# An antibody Fv against ribosome-binding factor A

The binder covers a surface of ribosome-binding factor A from Sulfurimonas sp. that comprises two loops and parts of two helices, with basic side chains set among aromatic ones. All effects described here are judged at the interface of computationally predicted structures, and none is measured.

Target sequence: MTEAQIKLKRTESVLLELVPKALGQMNDKRLHELDILEVKCSRGKSDAKVYINPHQLKEQEKRDYLKLLRKARPIVETFCLKDQGWYRCPTFTFEFDEQLEKSKNIDDLFSKIAKRNKDEEEA

Starting Fv: VH: EVQLVESGAEVKKPGSSVKVSCMASGGTLSKYYVSWVRQAPGQGLEWMGGIIIKVGYTNYAQKFQGRVTITADASTSTVYMELSSLRSEDTAVYYCARDLKPVGPPGGGYGMDVWGQGTTVTVSS VL: QSALTQPASLSGSPGQSITISCSGSSSDVVGLDHVSWYQQHPGKAPKLIIYDVSKRPSGVSDRLSGSKSGTTASLTISGLQAEDEADYYCSSLDYDLNLVFGGGTKLTVL

The two are predicted to dock like this:
Amino acid sequence: MTEAQIKLKRTESVLLELVPKALGQMNDKRLHELDILEVKCSRGKSDAKVYINPHQLKEQEKRDYLKLLRKARPIVETFCLKDQGWYRCPTFTFEFDEQLEKSKNIDDLFSKIAKRNKDEEEA
Amino acid sequence: EVQLVESGAEVKKPGSSVKVSCMASGGTLSKYYVSWVRQAPGQGLEWMGGIIIKVGYTNYAQKFQGRVTITADASTSTVYMELSSLRSEDTAVYYCARDLKPVGPPGGGYGMDVWGQGTTVTVSS
Amino acid sequence: QSALTQPASLSGSPGQSITISCSGSSSDVVGLDHVSWYQQHPGKAPKLIIYDVSKRPSGVSDRLSGSKSGTTASLTISGLQAEDEADYYCSSLDYDLNLVFGGGTKLTVL
């Protein structure tokens, strides 16, 4: 793994820790319940995609949460700046992880057939 | 059209401090990142640090950490840079500059689109 | 010594095109998605001419264009004029998200 790749993964890990903290400090309790699964930065760190667990949300609920997150975005970005001392924070985009939703349905099927098993997918 | 006007030239002795001001007219600084950039004679541009007044955020380049302090007065749309423990190698032109992207709205990009005229600081023994 | 390397000087004739390079190492700068370019005439403050690799601020001539390929960003000036004689700086972020400037390029129009 190159030095650049290591630094990018460190930034992603830092943001994965900070984004939930920032959301948890806001007054709107709906933001506190979001499960942040992953943060993926662009190679230039100009953008960061924040993936959220879609867990049983209806499509309208997902749209409503995304509207709320877009309004919260500057506050989340400012929180990360203050914590890290950066010149610029990556611009956040919030998405529900549709691949996890698909994957969870498959895991639920395996759970019903066999308990106590590893369903390991390499990242 | 927004303009940035800096304070006048300074001549300082080694070991002293200098405080340069940068005042906006025709626009606002409060929600923008405002940077201080210096340029020693015959040299390139060097970023020193910056401030976002509205959210109370400052940050400094590691080289200047501990010697530079950036403050602001929102009521007068003025940003200040104070550099302490001056040495001869601090002789430079000091610019303030506003980044084109405000904090808040999505979109936009990075770049310092409005610059002050520069303040010459001479540190002579 | 800068993490962004520019040629120290370049020259071109009026009417020609010239390209100024800005190269980052893969370990020192992020992927050049936020490259900006500044033009500085003697005794004047820098002027932003390109941001986000290829975008021009309002009032900047379309003779100036920016691009990138790999770890190199480029500023191209077509139809060179005497007024293009200036110092040019690229800028981007390092991997710690700090602002860095290239060392600058003196462009002479002969």

Numbering is sequential along each chain. Binder residues are marked heavy or light, and unmarked residues belong to the target.

In the starting model, heavy Y33, heavy W47, light L93 and light L99 surround Y87. Heavy CDR-H2 meets the stretch from T78 to W86, while the light chain covers G44 to S46 and reaches A4 and K7. Each variant is built on and compared with the template, the best design up to that point.

## CDR-H2 and the surroundings of Y87

Heavy G56R leaves the Fv a much weaker predicted binder. The glycine has no persistent target contact, and the variant cannot be placed reliably, so contacts do not explain the loss. Glycine may permit a CDR-H2 turn that arginine strains, or the added positive charge may suit this basic surface poorly.

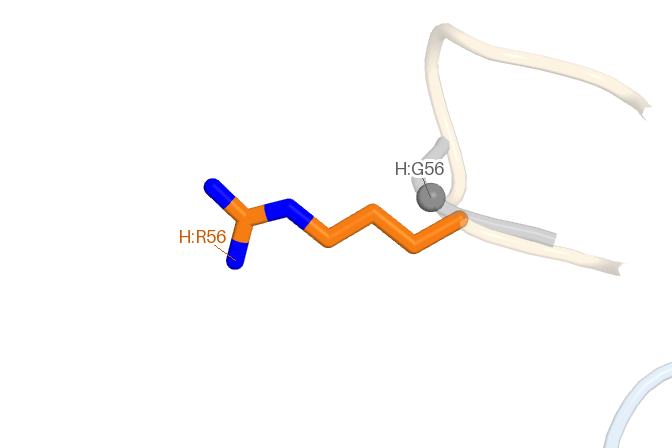
Heavy G56R overlaid on the template's pose, with the old side chain gray, the new one orange and no target residue (blue in these close-ups) near enough to draw. Here and below, any dashes link polar atoms that lie close in one sampled model; the text follows the consensus of the predictions, so the two can differ.

If we introduce heavy D99G with light S26M/L97M, the model gives far looser binding. In the template, heavy D99 hydrogen-bonds to Y87 and forms a salt bridge with R88, neither of which a glycine side chain can do. Light L97 rests against K45, W86 and P90 and shares a backbone hydrogen bond with Y87, while light S26 only grazes A4. Losing the carboxylate is a plausible cause, but the pose is uncertain and the mutations are not separated.

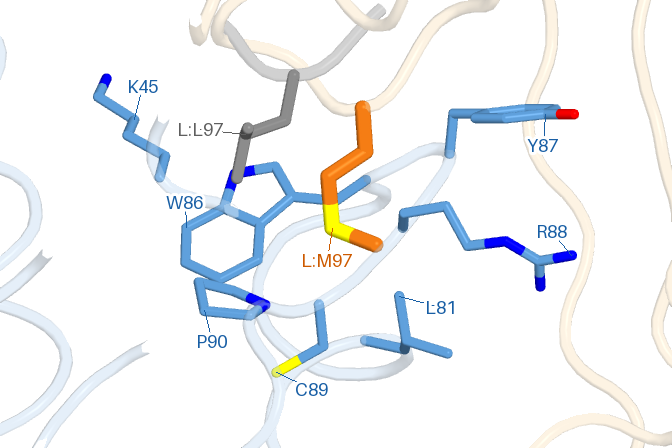
Light L97M overlaid on the template's pose, with K45, L81 and W86 to P90.

In silico, the affinity of heavy S35Y falls far below the template's. The serine lies at the base of CDR-H1, just within reach of Y87, and no dependable pose emerges with tyrosine. A large ring probably crowds the space that receives Y87.

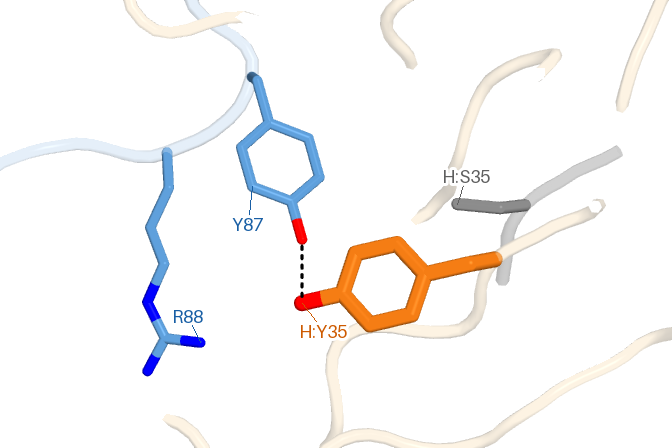
Heavy S35Y with Y87 and R88.

Heavy G56K/Y110F with light D33Y is predicted to underperform the template by a wide margin. Heavy Y110 originally lies against R88, and light D33 makes glancing contact with G44 and S46. The variant has no well-defined pose. It again puts a basic residue at heavy 56, which could account for the loss, but the other mutations may contribute.

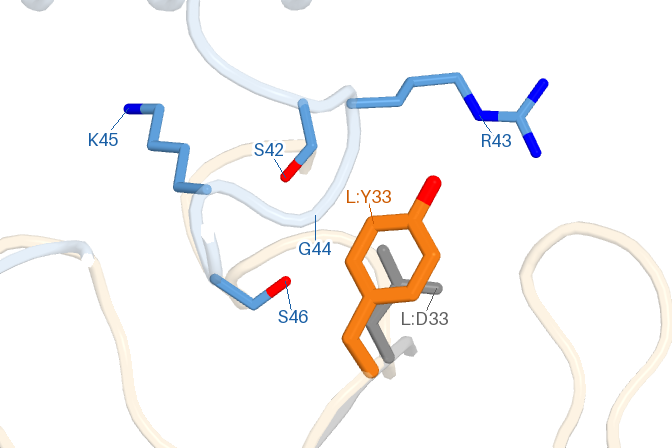
Light D33Y overlaid on the template's pose, with the loop from S42 to S46.

## The helix bearing T78 and K82

If heavy V55I with light H34V is tested, it should come out behind the template. Heavy V55 sits against T78, with a backbone hydrogen bond to K82, and light H34 both touches and hydrogen-bonds to S46. Isoleucine adds bulk beside the helix, and valine cannot replace the histidine's hydrogen bond. Either could matter, since the variant's placement is unresolved.

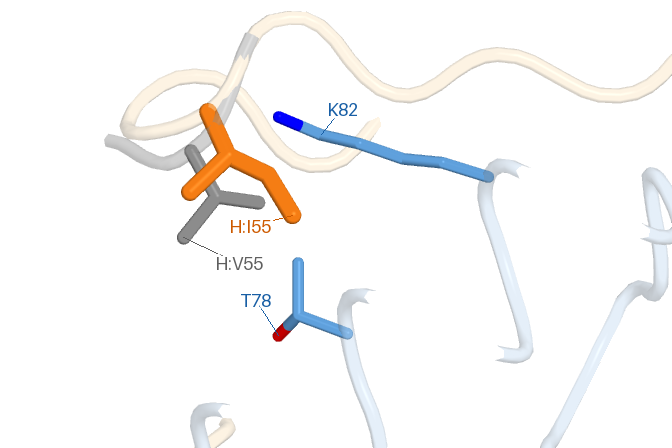
Heavy V55I overlaid on the template's pose, with T78 and K82.

Within the binder, heavy V55E increases the predicted affinity for the target. Glutamate gives up the valine's contact with T78, keeps the backbone hydrogen bond to K82 and adds a salt bridge to that lysine. Elsewhere, light D33 gains a hydrogen bond to S46. The charge pair is the likeliest source of the gain, and this variant becomes the template.

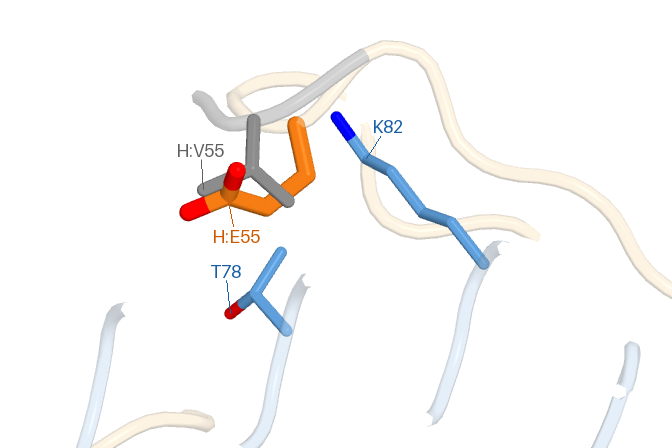
Heavy V55E with T78 and K82.

## The loops bearing S46 and Y87

Heavy Y33R with light S26V makes the Fv a far weaker binder in the model. Heavy Y33 lies against Y87, whereas light S26 is marginal to the interface. No trustworthy pose results, but exchanging an aromatic ring for a positive charge near R88 seems the more disruptive change.

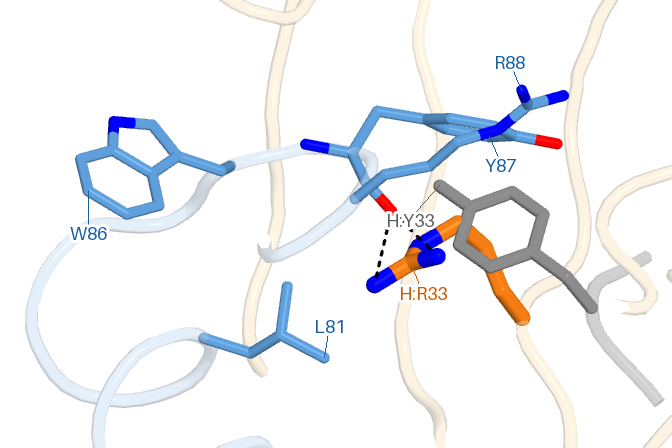
Heavy Y33R with L81, W86, Y87 and R88.

With heavy Y33G and light D33T, we see much looser predicted binding. Glycine removes the ring that meets Y87. Threonine shortens the reach of light 33, where aspartate hydrogen-bonds to S46, although it also removes a negative charge near D47. The model settles on no clear arrangement, so the loss cannot be apportioned.

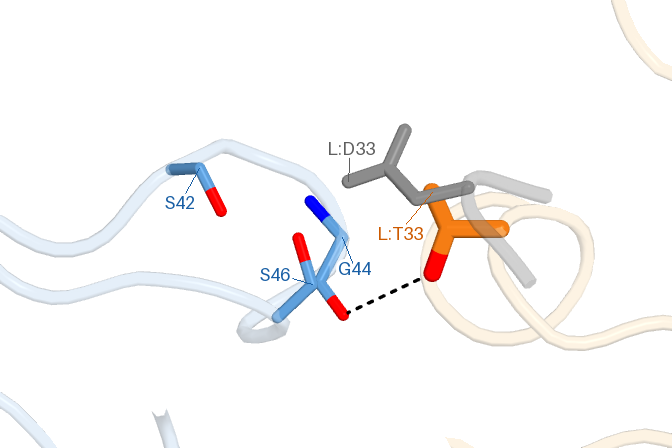
Light D33T with S42, G44 and S46.

The computed affinity of heavy N59R with light G31E declines sharply relative to the template. Heavy N59 fits against G85 and hydrogen-bonds to its backbone, while light G31 only brushes G44. Arginine may be too long for so close an approach to the main chain. The pose is again unreliable, and a contribution from the glutamate remains possible.

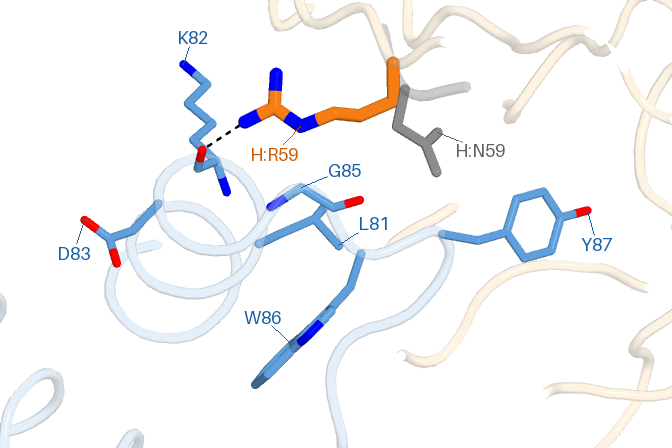
Heavy N59R with L81 to D83 and G85 to Y87.

Assessed together, heavy Y110L and light D33E outperform the template in the prediction. At heavy 110, leucine contacts Y87 where tyrosine contacted R88. R88 now gains backbone hydrogen bonds from heavy G109 and light L97, along with contact from light L93. Light E33 keeps the hydrogen bond to S46 and adds others to S42 and the backbone of G44 and S46, though it remains near the like-charged D47. Its extra methylene apparently carries the carboxylate into the loop. Either mutation could drive the gain, and both are carried forward.

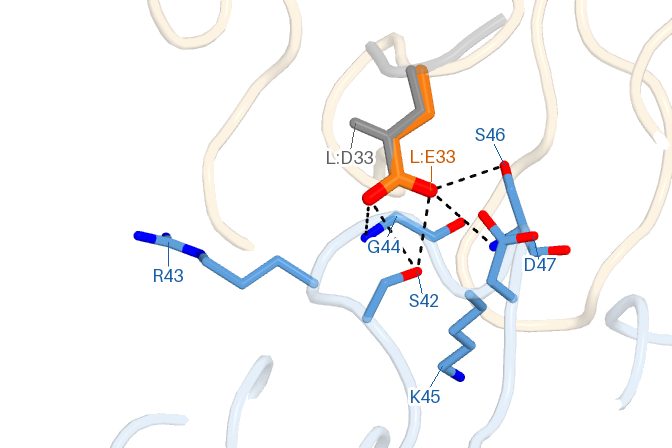
Light D33E with the stretch from S42 to D47.

## Aromatic contacts and the light-chain rim

Heavy Y33F with light S26N is expected to fall behind the template. Phenylalanine still lies against Y87, and asparagine loses only the serine's faint contact with A4. These small differences do not explain the decline.

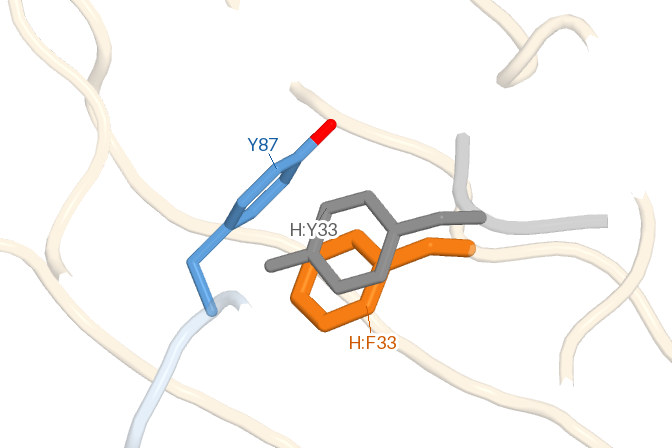
Heavy Y33F with Y87.

Heavy E55V/Y57F greatly decreases the modelled affinity, and the pose becomes uncertain. Valine cannot form the salt bridge to K82. Heavy Y57 lies along L81, K82 and G85 and hydrogen-bonds to the backbone of L81 and W86, presumably through the hydroxyl that phenylalanine lacks. The starting design holds its pose with heavy V55, which casts suspicion on the missing hydroxyl, although that change is not tested alone.

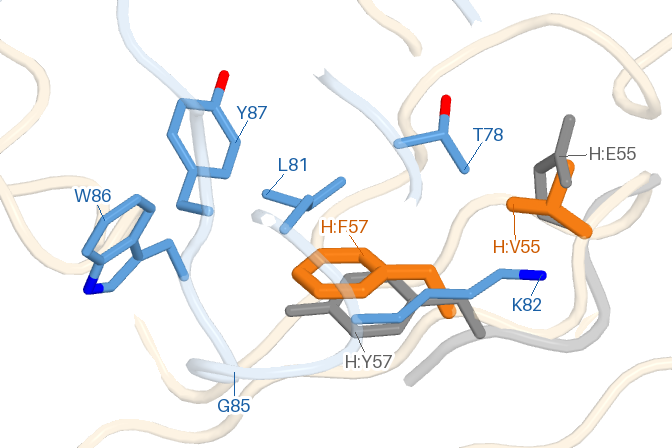
Heavy E55V/Y57F overlaid on the template's pose, with T78, L81, K82 and G85 to Y87.

Heavy P105A with light G31Y/Y95F leaves the Fv a stronger predicted binder. Light Y31 reaches R43, where glycine only skimmed G44, and light E33 gains a hydrogen bond to the R43 backbone. Light F95 keeps the contacts with A4 and K7 and the backbone hydrogen bond to K45, but no longer leans against that lysine. Heavy A105 stays as remote from R73 as the proline, while heavy P106 loses its R73 contact. An aromatic ring against arginine is a plausible benefit, but it is not isolated. All three mutations enter the template.

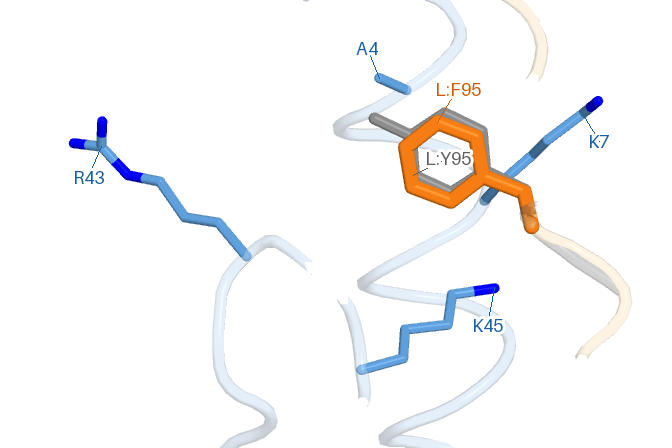
Light Y95F with A4, K7, R43 and K45.

If we introduce light S26D, predicted binding holds about steady. Neither serine nor aspartate keeps a lasting target contact, so the new charge apparently finds no partner. The template is retained.

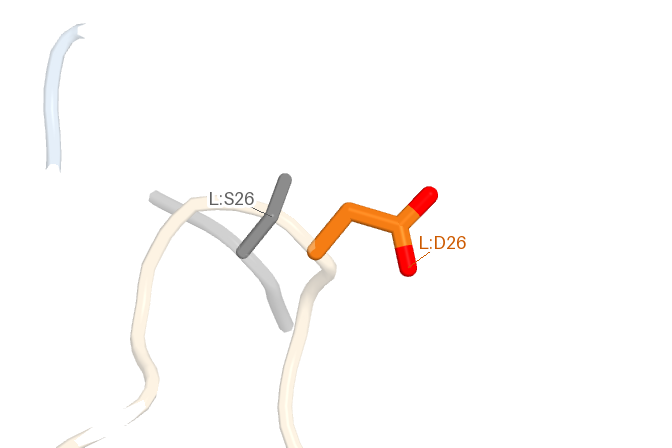
Light S26D, with no target residue near enough to draw.

## The resulting interface

The best design carries heavy V55E/P105A/Y110L and light G31Y/D33E/Y95F. Its interface is modelled with confidence, and it is predicted to bind far better than the starting Fv.

Final sequence: VH: EVQLVESGAEVKKPGSSVKVSCMASGGTLSKYYVSWVRQAPGQGLEWMGGIIIKEGYTNYAQKFQGRVTITADASTSTVYMELSSLRSEDTAVYYCARDLKPVGAPGGGLGMDVWGQGTTVTVSS VL: QSALTQPASLSGSPGQSITISCSGSSSDVVYLEHVSWYQQHPGKAPKLIIYDVSKRPSGVSDRLSGSKSGTTASLTISGLQAEDEADYYCSSLDFDLNLVFGGGTKLTVL

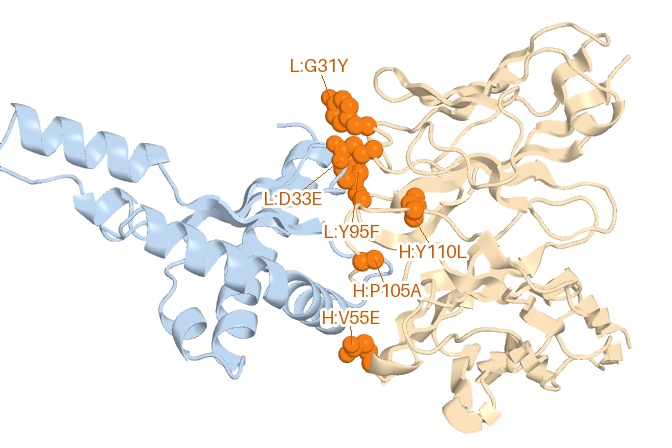
The whole final complex, with the target pale blue, the binder pale orange and side chains that differ from the start as orange spheres.

The predictions favor an aromatic and aliphatic enclosure for Y87, formed by heavy Y33, W47 and L110 and light L93 and L99, with a small residue at heavy 35. Light L97 lines the same target loop through both side chain and backbone. Acidic residues suit the neighboring positive charges, with heavy D99 facing R88 and heavy E55 facing K82. Heavy Y57 and N59 supply polar groups for the exposed backbone between L81 and W86.

On the light-chain side, the favored combination has a long hydrogen-bond acceptor at light 33 for the S42 to S46 loop, with light H34 beside it. Aromatic rings at light 31 and 95 cover R43 and the A4 and K7 helix, respectively. Acidity gives no evident benefit at light 26, which has no steady partner.

The predictions most clearly disfavor tyrosine at heavy 35 and arginine in place of heavy G56. Replacing heavy Y33, Y57, N59 or D99, or light H34 or L97, also accompanies weaker predicted binding, although that evidence comes only from combined mutations.